# Questions at the Interface: A Minibinder for a 5'-Deoxynucleotidase

The target is a 5'-deoxynucleotidase from Mesangiospermae, the group holding most flowering plants.

Target sequence: MAAEPSSSSPSSAVTSDTNTIHPPSSPVRDASPSPFSVIDFLSICHHLKTTKRTGWVRRDVKNPESIADHMYRMSLMALIAPDVPGLDRNKCIKMAIVHDIAEAMIGDITPMDGISKAEKSQREQAALEYMCKIIGEGSRGKEITELWTDYEANSSPEAKFVKDLDKVEMILQALEYEDEQGKDLDEFFQSTAGKFQTEIGKAWASEIVSRRNKN

Starting minibinder, the first reference: SIERLRREMEALLEEARERKARGQMKRTARGLQIRGQFEILLRELKQNPEAKRLAEELEEEGRRVFQ

Predicted starting complex, target first:
């Protein structure tokens, strides 16, 4: 299962000087993403590392996790989860990595931003499309799109699990901030209560709540 | 609203002009983000028939700024 880069002619530019090295005007741009396209995509993804999660910012949490921090820990959760028949662990790991990737473009929109749910969804979809267009129409862009769409639709077992991991990571992080900074972040626990879809999600959430209550 | 979108898009253009003047627009993390954000908002603005003239004006200005 490999994306087949399509073949096409080299770039339109030809080296012109005898005493300089001038590569063609661009790398092969029709078979796989060029280094220029790859670095453009990754440069946008930089914003995942530098954008703080809005929920923590609104509660004046000091040194709040970035979007990338959140996605990374979700990936670790998927990695260490017990085996579940019919659940593709590698797909869950990838889905955690891509589920918030549109936020590299548009940030972490919350209900408090005054943007309708439909408007938020339209912006996220447009951002994903824009970013995947940069990386190109090969198998990598297609896979990112499919994982993101599956997550948003909450239709597969993997999507249901990763949506639970999103909530697990949030309440674990809330617990850590309450402990480290003395914050009262009960609203994050309340907002997720009763919303876990999977047995693993329920079990992990229960353990986090148990630790919170021992204080 | 049309007015909110106009303000957001004009703010993006102003930042883009400033960065372009410093040579910090093309292929930088923020420059790529600004261009993408502008295109996303332009697409949203074009969905409103009452904004057709504004969208055409902003699109043309974007072409000059992002070239």
């Amino acid at each position: 299962m490999a994306a087949e880069p399509s073949s096409s002619s080299p770039s339109s530019a030809v080296t012109s000087d005898t005493n300089t090295i001038h590569p063609p005007s661009s790398p092969v741009r029709d078979a796989s993403p060029s280094p220029f396209s790859v670095i453009d995509f990754l440069s946008i993804c930089h914003h995942l590392k530098t954008t703080k999660r809005t929920g923590w910012v609104r509660r004046d949490v000091k040194n709040p996790e970035s979007i990338a921090d959140h996605m990374y820990r979700m990936s670790l959760m998927a990695l260490i989860a017990p085996d579940v028949p019919g659940l593709d662990r590698n797909k869950c790991i990838k889905m955690a990595i891509v589920h918030d990737i549109a936020e590299a473009m548009i940030g972490d929109i919350t209900p408090m931003d005054g943007i309708s749910k439909a408007e938020k969804s339209q912006r996220e979809q447009a951002a994903l499309e824009y970013m995947c267009k940069i990386i190109g129409e090969g198998s990598r862009g297609k896979e990112i799109t499919e994982l993101w769409t599956d997550y948003e639709a909450n239709s597969s077992p993997e999507a249901k699990f990763v949506k639970d991991l999103d909530k697990v990571e949030m309440i674990l992080q809330a617990l850590e901030y309450e402990d480290e900074q003395g914050k009262d972040l009960d609203e994050f626990f309340q907002s997720t209560a009763g919303k876990f879809q999977t047995e693993i999600g329920k079990a992990w959430a229960s353990e986090i709540v148990s630790r919170r209550n021992k204080n | 609203s049309i007015e909110r979108l106009r303000r957001e898009m004009e703010a993006l253009l102003e930042e883009a002009r400033e960065r372009k003047a410093r040579g910090q627009m093309k292929r930088t993390a923020r420059g790529l983000q600004i261009r993408g954000q502008f295109e996303i908002l332009l697409r949203e603005l074009k969905q409103n028939p009452e904004a057709k003239r504004l969208a055409e004006e902003l699109e043309e200005e974007g072409r000059r700024v992002f070239q």

Every structure and every binding outcome described here is computed, not measured.

## The binder's loop and the start of helix 2

How would K26D, in the loop before the binder's helix 2, change the interaction with the target?

Result: It is predicted to strengthen it, and Asp26 joins the reference. The contacts don't explain why. Neither Lys26 nor Asp26 holds a steady contact with the target. Elsewhere, binder Arg30 gains a salt bridge with target Asp108 and binder Gln37 packs against target Ile109, while binder Arg4 loses its salt bridge with target Glu119.

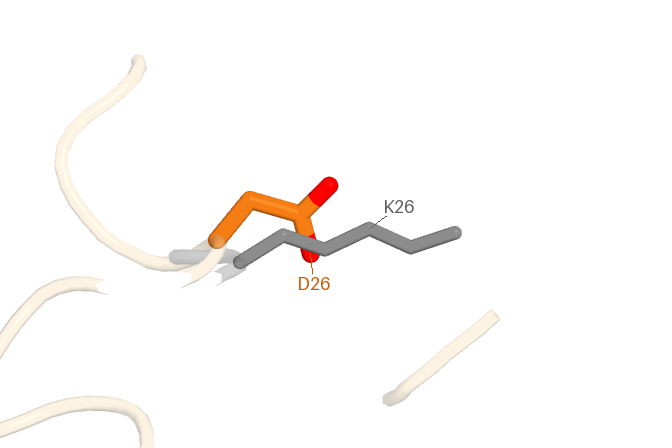
Close-up of K26D, old side chain gray and new one orange; no target residue, which would be blue, is close enough to be drawn. Dashes in these pictures mark polar contacts in a single prediction; some don't hold up in repeat predictions, and the text doesn't count them.

Rank A29F, near the start of helix 2, against the reference: which binds the target more strongly?

Result: The reference, by a wide margin in the prediction, so Ala29 stays. Both residues pack against target Ser43 and His46, and both keep a backbone hydrogen bond to target His47. The contact list therefore shows no loss. The likely problem is size: Phe is far bulkier than Ala, and this spot may have little room.

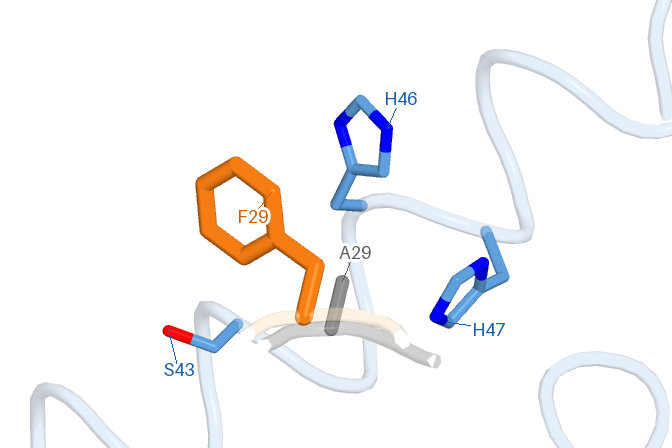
Close-up of A29F with target residues Ser43, His46 and His47.

## Along helix 2

If R43Q, toward the far end of helix 2, were adopted, would it be worth keeping for binding purposes?

Result: Not especially; predicted binding barely changes, and Arg43 stays. Arg43 makes a salt bridge with target Glu129, which the uncharged Gln43 cannot make, and Gln43 finds no steady contact of its own. The inference is that this salt bridge adds little overall.

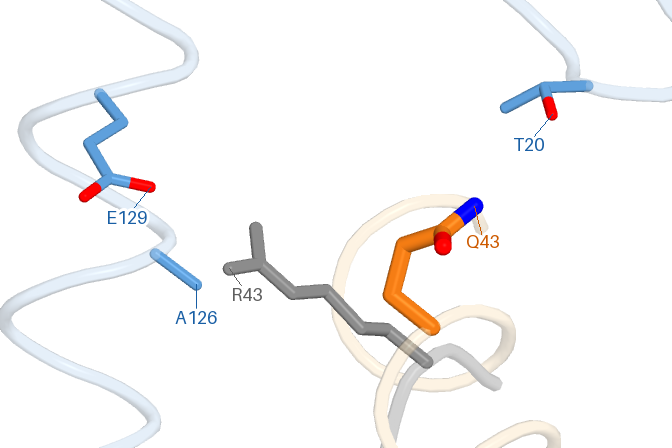
Close-up of R43Q with target residues Thr20, Ala126 and Glu129.

How would Q33E, in the first half of helix 2, change the interaction with the target?

Result: It is predicted to weaken it greatly, and Gln33 stays. Gln33 packs on target His47 and Met105 and hydrogen-bonds to the backbone of target Ala104. Glu33 keeps the packing on His47 and gains a hydrogen bond to it, but loses Met105 and Ala104. Other contacts shift too: binder Glu8 loses its salt bridge with target Arg123, while binder Glu39 gains one with target Lys133. A negative charge probably suits this spot less well than a neutral polar group.

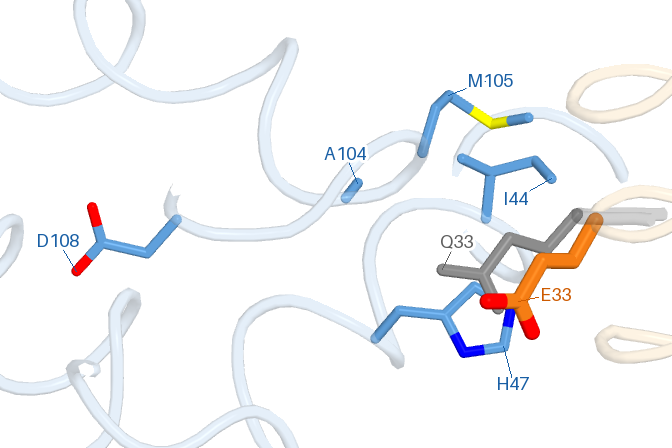
Close-up of Q33E with target residues Ile44, His47, Ala104, Met105 and Asp108.

Rank L41A, also on helix 2, against the reference: which binds the target more strongly?

Result: Neither; they look equivalent in the prediction, and Leu41 stays. Leu41 makes only a marginal contact with target Arg123, and so does Ala41. Trimming a side chain that touches so little would be expected to cost little.

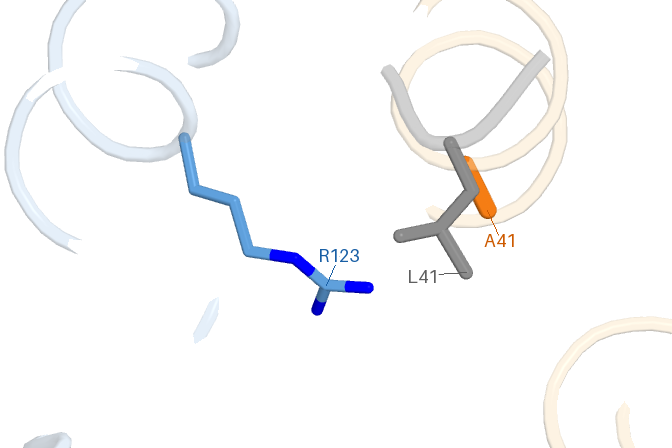
Close-up of L41A with target residue Arg123.

## Helix 1 and the far end of helix 2

If R4D, on the binder's helix 1, were adopted, would it be worth keeping for binding purposes?

Result: Not especially; binding is predicted to stay about the same, and Arg4 remains. In this reference, Arg4 hydrogen-bonds to the backbone of target Gly114. Asp4 has no steady contact. The lost hydrogen bond seems to carry little weight.

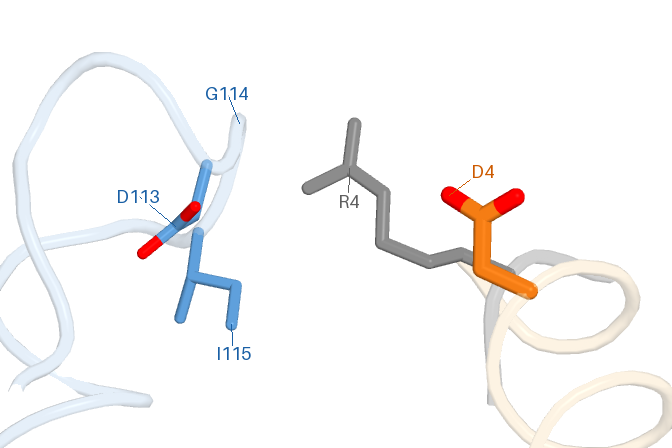
Close-up of R4D with target residues Asp113, Gly114 and Ile115.

How would E44F, near the end of helix 2, change the interaction with the target?

Result: It is predicted to strengthen it, and Phe44 enters the reference. Glu44 has a salt bridge with target Arg123 but also sits near target Glu119, a like charge. Phe44 gives up both and packs on target Gln122, Arg123 and Ala126. Broader packing without the repulsion is a plausible reason for the gain. Binder Arg4 also regains its salt bridge with target Glu119.

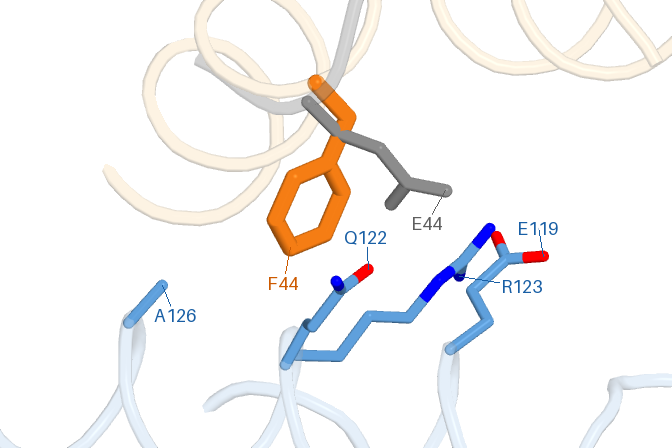
Close-up of E44F with target residues Glu119, Gln122, Arg123 and Ala126.

## Helix 2, from position 29 to position 40

Rank A29S against the reference: which binds the target more strongly?

Result: Neither; the prediction treats them as equivalent, and Ala29 stays for now. Ser29 keeps the packing on target Ser43 and His46 and the backbone hydrogen bond to target His47. Its side chain adds a hydrogen bond to the backbone of target Ser43. Ser is nearly as small as Ala, so it probably fits without disturbance.

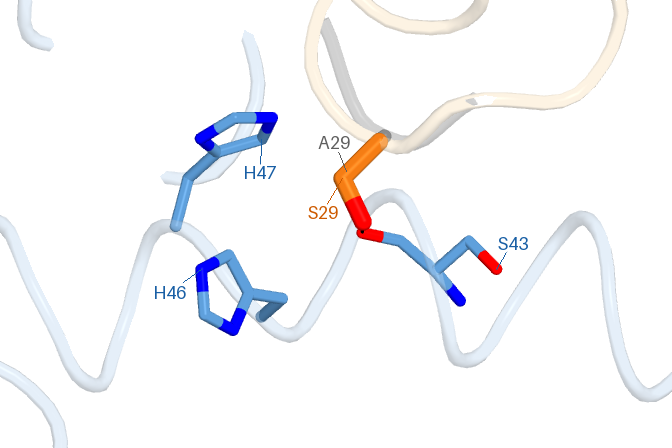
Close-up of A29S with target residues Ser43, His46 and His47.

If I40Y were adopted, would it be worth keeping for binding purposes?

Result: No, predicted binding declines with it, and Ile40 stays. Ile40 packs on target Ala126 and Ala127. Tyr40 keeps both and adds target Ile106 and Arg123, so the contacts alone don't explain the loss. Tyr is larger and more polar than Ile, and either property may suit this place poorly.

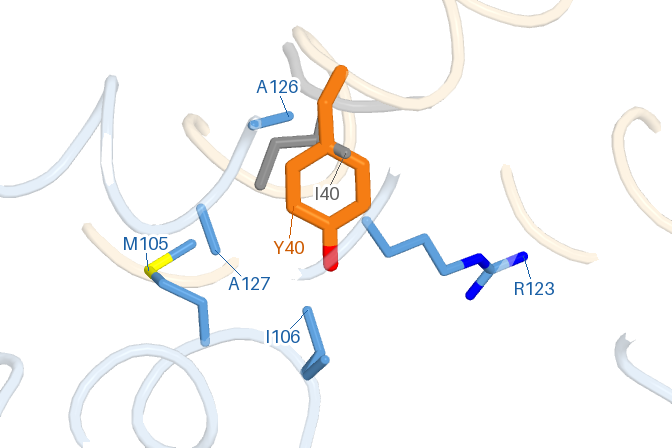
Close-up of I40Y with target residues Met105, Ile106, Arg123, Ala126 and Ala127.

How would R4Y, R27Y, L32F and R43Q, made together, change the interaction with the target?

Result: They are predicted to weaken it greatly, and none is carried forward. Tyr4 packs on target Asp113 but loses Arg4's salt bridge with target Glu119. Tyr27 has no steady contact, whereas Arg27 packs on target Phe36 and Asp40 and forms a salt bridge with Asp40. Phe32 keeps Leu32's packing on target Asp40 and Ile44 and adds Ser43. Gln43 loses the salt bridge with target Glu129. R43Q made little difference alone in an earlier reference, but this round cannot divide the blame among the others.

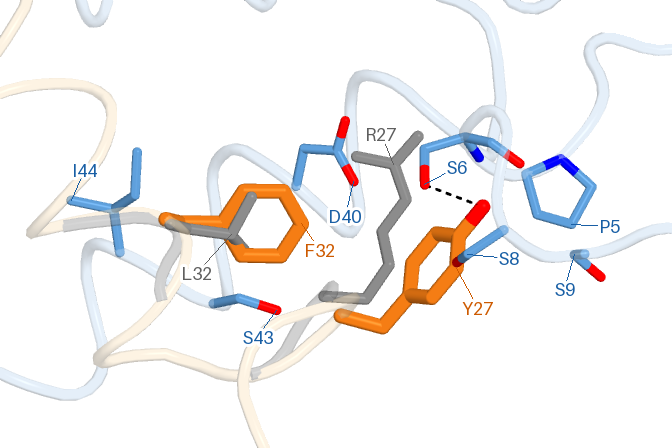
Close-up of R27Y and L32F, the old binder laid onto the new pose, with target residues Pro5, Ser6, Ser8, Ser9, Asp40, Ser43 and Ile44.

Rank L32V against the reference: which binds the target more strongly?

Result: The reference is predicted to bind more strongly, and Leu32 stays. Leu32 packs on target Asp40 and Ile44, while Val32 reaches only Ile44. The shorter side chain probably fills the site less completely.

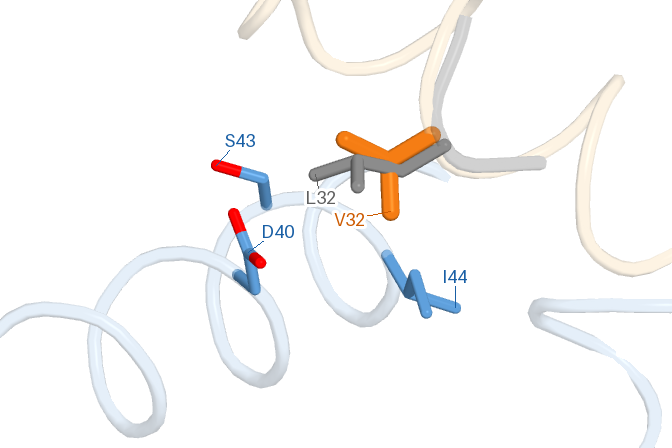
Close-up of L32V with target residues Asp40, Ser43 and Ile44.

If L32R were adopted at the same position, would it be worth keeping for binding purposes?

Result: No, binding is predicted to decline sharply, and Leu32 stays. The model cannot settle on a reliable placement for this variant, so its contacts can't be read. A charged side chain in place of a greasy one beside target Ile44 is a likely cause.

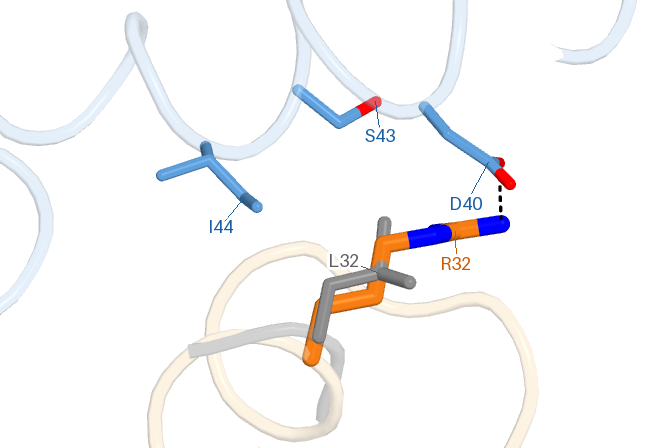
Close-up of L32R with target residues Asp40, Ser43 and Ile44.

## Loop and helices changed together

How would Q24E, R27H, A29S and V65I, made together, change the interaction with the target?

Result: They are predicted to strengthen it, and all four enter the reference. Positions 24, in the loop, and 65, in helix 3, have no steady contact before or after. His27 keeps Arg27's packing on target Phe36 and Asp40, with a hydrogen bond to Asp40 replacing the salt bridge. Ser29 again hydrogen-bonds to the backbone of target Ser43. A29S alone changed little in this same reference, so the gain can't simply be assigned to it, and the other three are not separated.

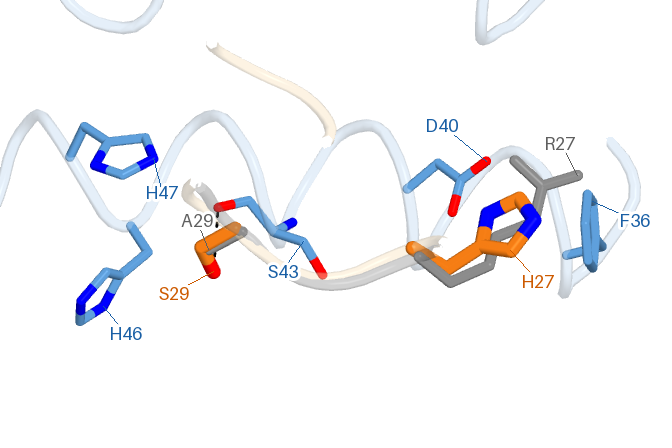
Close-up of A29S and R27H with target residues Phe36, Asp40, Ser43, His46 and His47.

Rank R4S, back on helix 1, against the reference: which binds the target more strongly?

Result: Neither; they are predicted to be equivalent, and Arg4 stays. Arg4 now hydrogen-bonds to the backbone of target Gly114, packs on target Ile115 and forms a salt bridge with target Glu119, though it also lies near the like-charged target Arg123. Ser4 has no steady contact. That nearby like charge may offset some of what Arg4 gains.

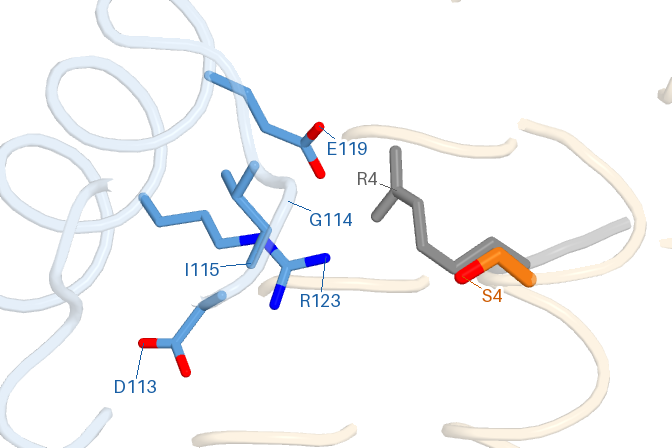
Close-up of R4S with target residues Asp113, Gly114, Ile115, Glu119 and Arg123.

If R4Q, E8V, L32I and R43Q were adopted together, would they be worth keeping for binding purposes?

Result: No, predicted binding declines greatly, and all four are set aside. Gln4 has no steady contact. Val8 loses Glu8's salt bridge with target Arg123, and Gln43 loses Arg43's with target Glu129. Ile32 still packs on target Asp40 but no longer on Ile44. Several contacts vanish at once, and the round doesn't show which loss matters most.

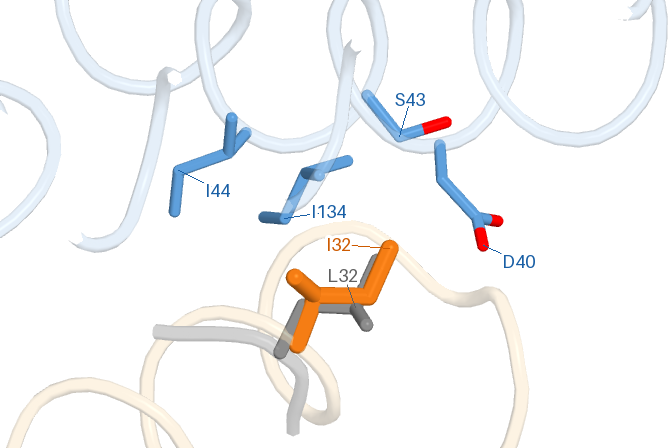
Close-up of L32I with target residues Asp40, Ser43, Ile44 and Ile134.

## The middle of helix 2, beside target Tyr130

How would E39Q change the interaction with the target?

Result: It likely wouldn't change it, according to the prediction, and Glu39 stays. Both Glu39 and Gln39 pack on target Tyr130. The two side chains are similar in size, and the negative charge appears to matter little here.

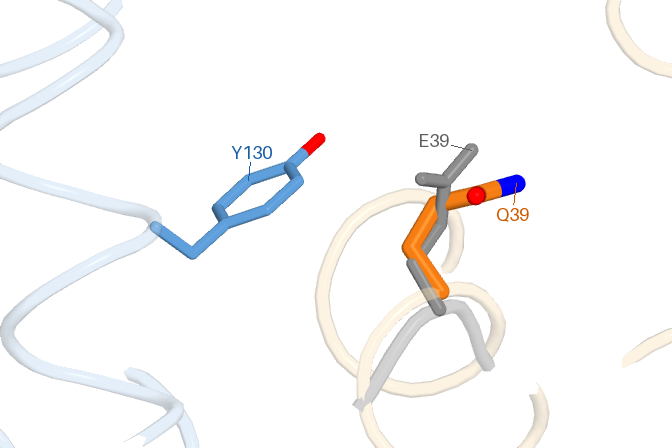
Close-up of E39Q with target residue Tyr130.

Rank G36K against the reference: which binds the target more strongly?

Result: The reference, by a wide margin in the prediction, so Gly36 stays. Gly36 makes only slight contact with target Met105 and Tyr130. With Lys36, the model finds no placement it can trust. A long, charged side chain where there was none is the probable difficulty.

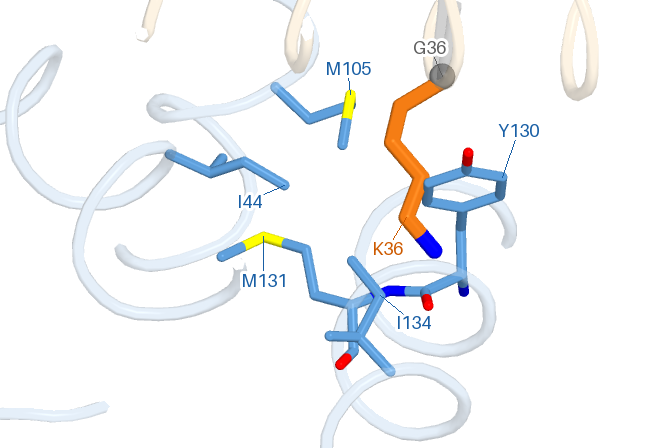
Close-up of G36K, the variant laid onto the earlier design's pose, with target residues Ile44, Met105, Tyr130, Met131 and Ile134.

The best design overall is the reference that still stands. It carries Q24E, K26D, R27H, A29S, E44F and V65I, and is predicted to bind far more strongly than the starting design.

Final design: SIERLRREMEALLEEARERKARGEMDHTSRGLQIRGQFEILLRFLKQNPEAKRLAEELEEEGRRIFQ

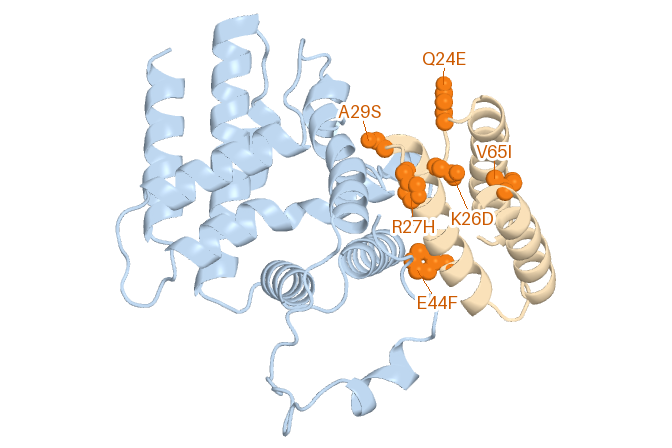
The whole final complex, target pale blue and binder pale orange, with side chains that differ from the start shown as orange spheres.

## What this target wants from a binder

The predictions favor a helix 2 that fits closely against the target. Position 32 favors Leu beside target Asp40 and Ile44: Val is weaker and Arg much weaker, while Phe and Ile appear only in losing combinations. Position 40 favors Ile over Tyr near target Ala126 and Ala127. Position 33 favors neutral Gln over Glu near target His47, Met105 and Ala104.

Small residues matter too. Position 29 accepts Ala or Ser but not Phe, and position 36 favors Gly over Lys. At position 44, aromatic Phe packing on target Gln122, Arg123 and Ala126 is favored over Glu, which lies near target Glu119.

Other positions look forgiving. Asp or Ser at 4, Gln at 43, Ala at 41 and Gln at 39 each change little when tried alone, so a visible salt bridge is no guarantee of a large predicted benefit. Asp26 helps for reasons the contacts don't reveal, and His27 is promising but untested apart from its companions. Above all, the predictions advise against bulk or charge where helix 2 lies close to the target.